The target is a helix-turn-helix transcriptional regulator from Fulvivirga, or possibly one domain of it. The site lies mainly along a helix near its amino terminus and a later stretch that folds alongside. The binder is a nanobody of 119 residues.

Target sequence: MIKKTTLSEKVLHFRLLNNLSQADLGKKIEELTGETCDRHAISRYENGKRKIPVNYVPVLAHIFGVSINELFYSSKELKQQGSTDSLEVQIAEFKELAADNPSAISKKALEVIERAQIEIQDLKRQAKLYQKDAKKYKEELENIKPFIKKIGKYVEQMGAYTD

Starting nanobody: EVQLVESGGGVVQPGGSLRLSCAASGSTISNALMAWYRQAPGKQRELVALINPGGRTNSADSVKGRFTISRVNAKDTVYLQMNSLRPEDTALYYCYMVIKEEGALDSYWGQGTLVTVSS

Residues are numbered sequentially along each chain, without an antibody numbering scheme. All structures here are computer models, and all effects on binding are predicted from them rather than measured.

At the start, the nanobody's CDR1 and CDR2 loops lie against target Leu12, His13, Leu16 and Leu17. CDR3 shares that helix and also reaches target Glu70 and Ser74 to Lys76. Each round swaps one or more nanobody residues in the reference, the best design so far, which is initially the starting nanobody.

Round 1 makes the CDR3 swap Val98Ala, and the design ranks far lower. Valine rests against target His13, whereas the alanine variant has no reliable docked position. Removing two methyl groups probably leaves a gap beside the histidine ring.

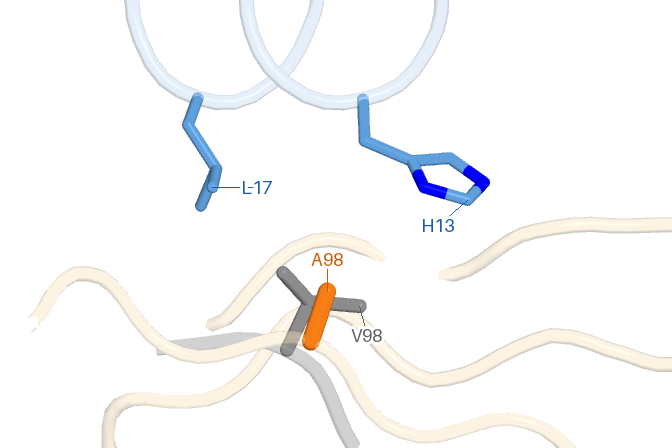
Val98Ala near target His13 and Leu17, with the old side chain gray, the new one orange and target residues blue. In every panel, a dashed line is a polar contact in that particular model; only those that persist from model to model count as bonds in the text.

Round 2 combines Ala104Glu, Asp106Asn and Tyr108Leu in CDR3 and scores far below the reference. Ala104 fits against target Glu70, Ser74 and Ser75, Asp106 hydrogen-bonds to Ser75, including its backbone, and Tyr108 leans on Lys76. The variant cannot be placed with confidence. A new carboxylate beside Glu70 could be repelled, but the three effects cannot be separated.

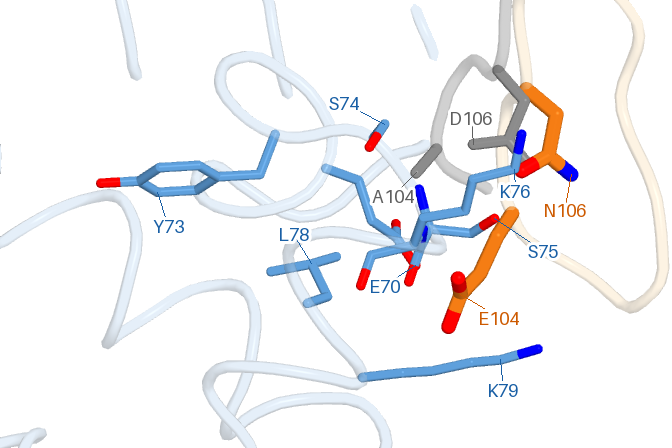
Ala104Glu and Asp106Asn overlaid on the reference pose, near target Glu70, Ser74 and Ser75.

In round 3, Val98Asp is predicted to bind far worse. Again the contact with target His13 gives way to an uncertain pose. Aspartate is close to valine in size, but its charge is costly to bury. Together with the alanine result, this suggests that the position needs nonpolar bulk.

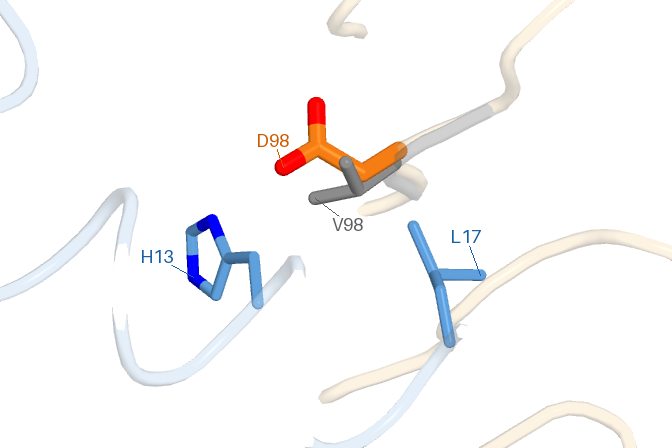
Val98Asp overlaid on the reference pose, near target His13 and Leu17.

Round 4 tries Asn52Tyr in CDR2, which is predicted to be very harmful. The asparagine touches target Leu16 and hydrogen-bonds to its backbone and to Asn19. With tyrosine, no dependable complex emerges. A long aromatic side chain probably cannot reproduce the short reach of those amide bonds.

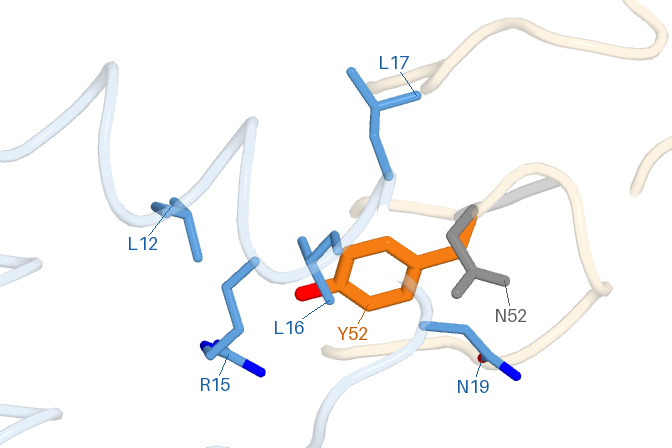
Asn52Tyr overlaid on the reference pose, near target Leu16 and Asn19.

Lys100Val, the CDR3 swap of round 5, ranks far lower. The lysine only grazes target Phe64 and Val66, so its contacts do not explain why the variant's placement becomes uncertain. A beta-branched residue may disturb the shape of the loop.

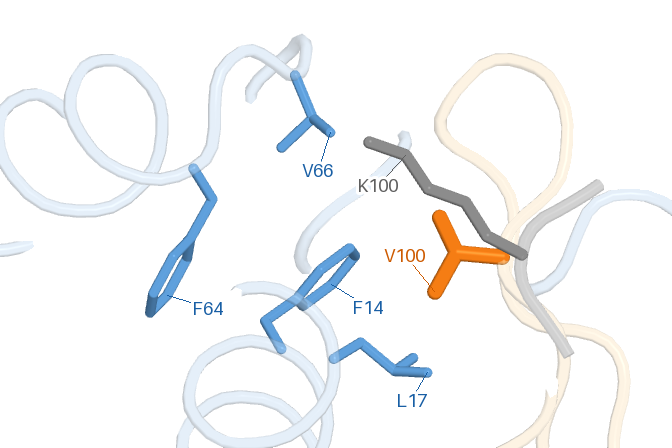
Lys100Val overlaid on the reference pose, near target Phe64 and Val66.

Round 6 brings Lys100Leu, Ala104Met and Asp106His together, and the set is predicted to be strongly deleterious. The model finds no convincing pose. Methionine may crowd the space by target Glu70 and Ser74, and histidine may miss the aspartate's bonds to Ser75, though no single swap can be blamed.

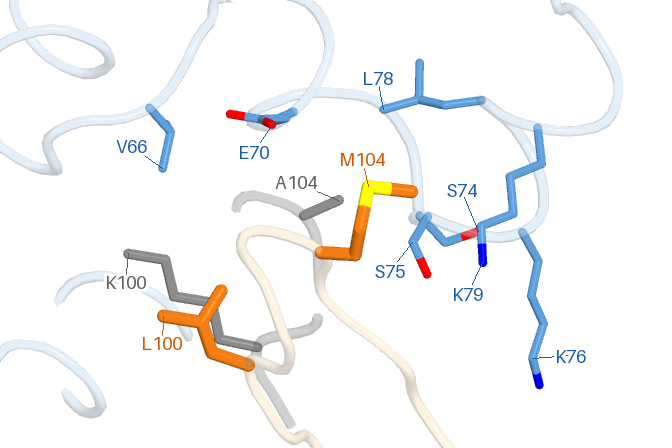
Ala104Met and Lys100Leu overlaid on the reference pose, near target Val66, Glu70 and Ser75.

In round 7, the CDR3 swap Glu101Thr is predicted to be neutral. Glutamate only brushes target Ser75, while threonine settles against it. Elsewhere, nanobody Arg56 is no longer close to the like charge of target Arg15. Neither shift brings a clear gain, and the reference keeps Glu101.

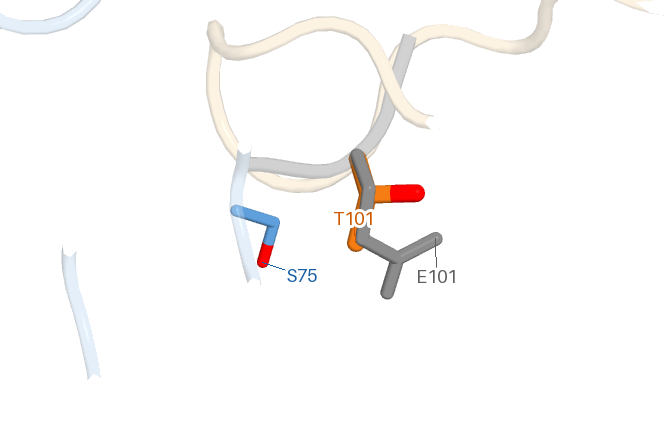
Glu101Thr beside target Ser75.

Round 8 changes all three loops with Leu33Ile, Asn58Asp and Leu105Ala, and scores far below the reference. Leu33 covers target His13, Leu16 and Leu17, Leu105 covers His13, Phe14 and Leu17, and Asn58 hardly reaches Leu12. The variant's docking is unresolved. Trimming Leu105 plausibly costs nonpolar packing, but the other swaps may contribute.

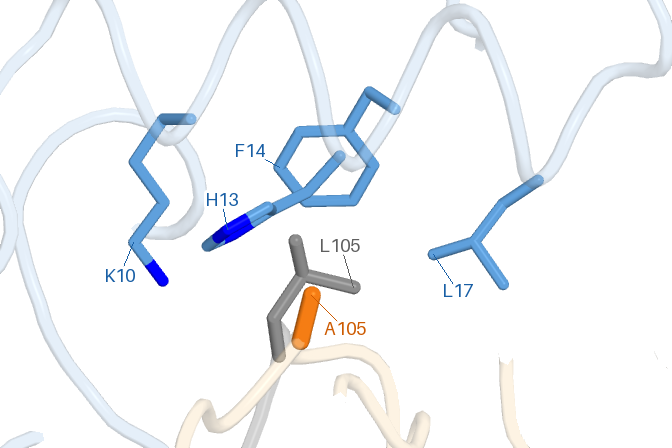
Leu105Ala near target His13, Phe14 and Leu17.

Round 9 tests Asn58Tyr alone, and this CDR2 variant ranks lower. The asparagine's glancing contact with target Leu12 does not turn into dependable aromatic packing, since the pose is now in doubt. The contacts offer no clear reason.

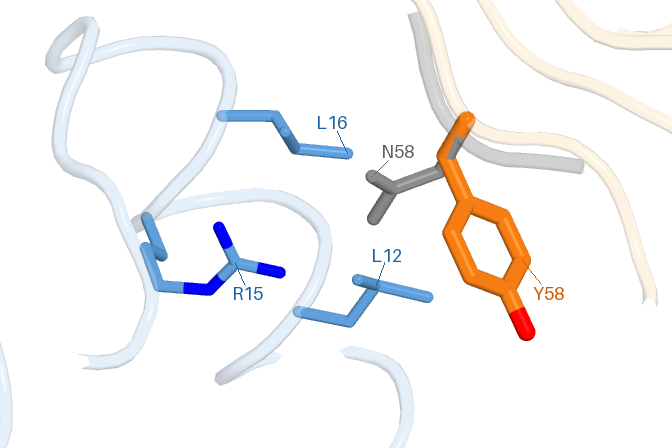
Asn58Tyr overlaid on the reference pose, near target Leu12, Arg15 and Leu16.

With Arg56Gly in CDR2, round 10 is predicted to bind worse. Arginine lies against target Ser21 and near the positive Arg15. Glycine removes that possible repulsion, yet gives no trustworthy pose. Lost packing or a more flexible loop may outweigh any relief.

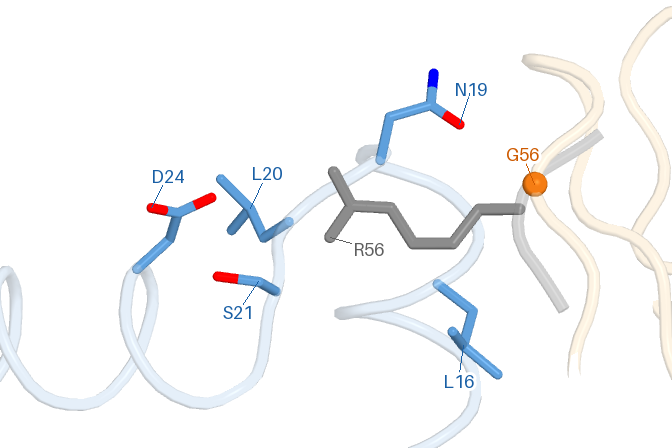
Arg56Gly near target Asn19 and Ser21.

Round 11 introduces Gly103Lys in CDR3, which is predicted to be helpful. Glycine barely meets target Phe14, Val66 and Glu70. Lysine lies along Glu70, and nanobody Lys100 now reaches target Leu17. The added surface and a positive charge near an acid probably both help, although no salt bridge is modelled. This design becomes the reference.

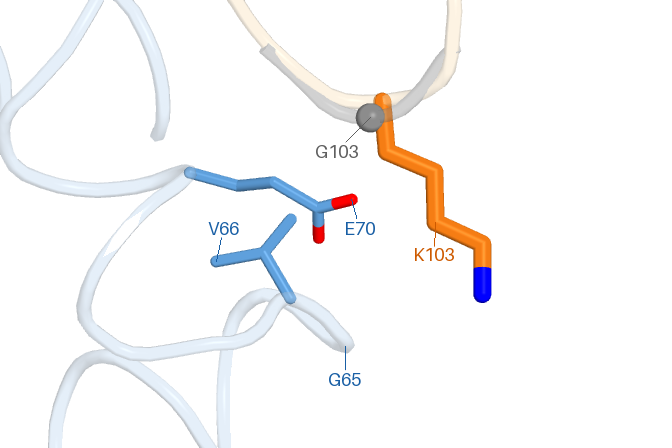
Gly103Lys near target Gly65, Val66 and Glu70.

Round 12 combines Leu50Phe in CDR2 with Tyr96Thr and Glu102Arg in CDR3, and scores above the reference. Phe50 keeps the leucine's contact with target Leu16 but not with Leu12. Thr96 gives up the tyrosine's packing on His13. Arg102 loses the glutamate's salt bridge to Lys79 and only skims that residue and Glu70. Nanobody Asn52 also stops packing on Leu16, as do Lys100 and Leu105 on Leu17.

The gains appear in the nanobody framework: Tyr37 touches target Glu9 and hydrogen-bonds to His13, while Arg45 forms a salt bridge with Glu9. A smaller residue 96 may let the framework approach, but that swap is not tested alone. All three are carried forward.

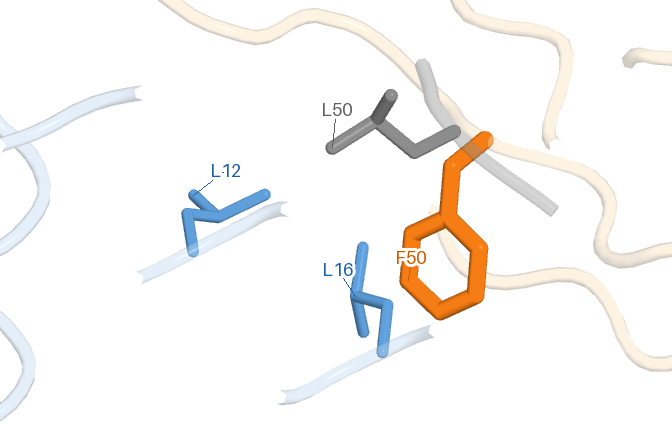
Leu50Phe near target Leu12 and Leu16.

In round 13, Lys103Ser, Asp106Glu and Tyr108Phe together rank far lower. Lys103 had rested on target Glu70 and Asp106 had bonded to Ser75, while Tyr108 had only light contact with Lys76. The variant has no well-defined pose. Glutamate keeps the charge at 106 but may be too long for those bonds, and shortening residue 103 could matter as well.

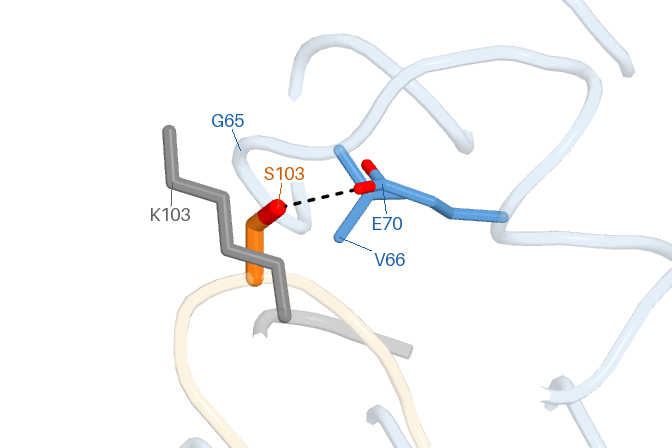
Lys103Ser near target Gly65, Val66 and Glu70.

Round 14 pairs two reversions, Phe50Leu and Lys103Gly, with Ala104Tyr, and is predicted to bind far worse. Leu50 regains target Leu12, Gly103 hardly touches Glu70, and Tyr104 keeps the alanine's contacts while adding Leu78. The pose shifts: nanobody Asn52 regains Leu16 and Arg56 bonds to Asn19, but Tyr37 leaves Glu9 and His13, and Leu47 leaves Leu12. The new loop contacts apparently do not make up for the lost framework ones.

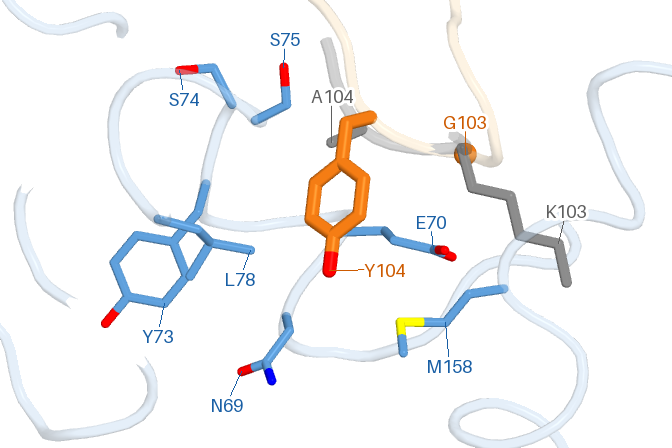
Ala104Tyr and Lys103Gly near target Glu70, Ser74, Ser75 and Leu78.

Round 15 makes the CDR3 swap Ser107Asp, which is predicted to be beneficial. Serine only just reaches target Thr5 and His13. Aspartate sits against Thr5, hydrogen-bonds to it and forms a salt bridge with Lys10, so the carboxylate seems well matched to both neighbors. Nanobody Leu105 gains a backbone hydrogen bond to Lys10 and returns to Leu17, and Tyr108 bonds to Lys76, although Pro53 loses Leu17. The swap is kept.

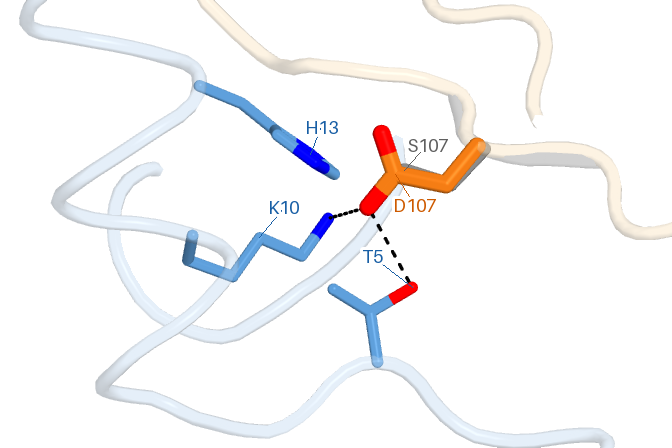
Ser107Asp near target Thr5, Lys10 and His13.

This last design is the best overall. It carries Leu50Phe, Tyr96Thr, Glu102Arg, Gly103Lys and Ser107Asp, ranks far higher than the start, and has a confidently modelled interface.

Final nanobody: EVQLVESGGGVVQPGGSLRLSCAASGSTISNALMAWYRQAPGKQRELVAFINPGGRTNSADSVKGRFTISRVNAKDTVYLQMNSLRPEDTALYYCTMVIKERKALDDYWGQGTLVTVSS

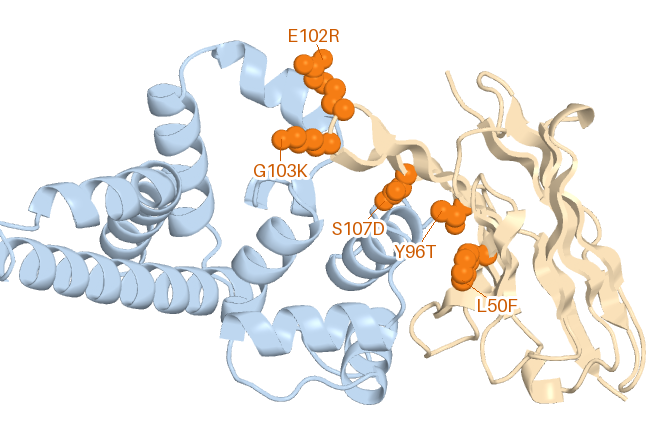
The final complex, with the target pale blue, the nanobody pale orange and the side chains that differ from the start as orange spheres.

The predictions favor nonpolar cover for the target's His13, Phe14, Leu16 and Leu17, supplied by nanobody Leu33, Phe50, Val98 and Leu105. Around that core they favor complementary polar groups: Lys103 beside target Glu70, Asp107 at Thr5 and Lys10, and Asp106 at Ser75. The framework shares the load, with Tyr37 and Arg45 at target Glu9, Leu47 at Leu12, Trp109 at Thr5 and Asp61 paired with Arg39.

They disfavor a smaller or charged residue at nanobody position 98, tyrosine at 52 or 58, glycine at 56 and valine at 100. Keeping alanine at 104 and aspartate at 106 also looks prudent, although their replacements appear only alongside other swaps.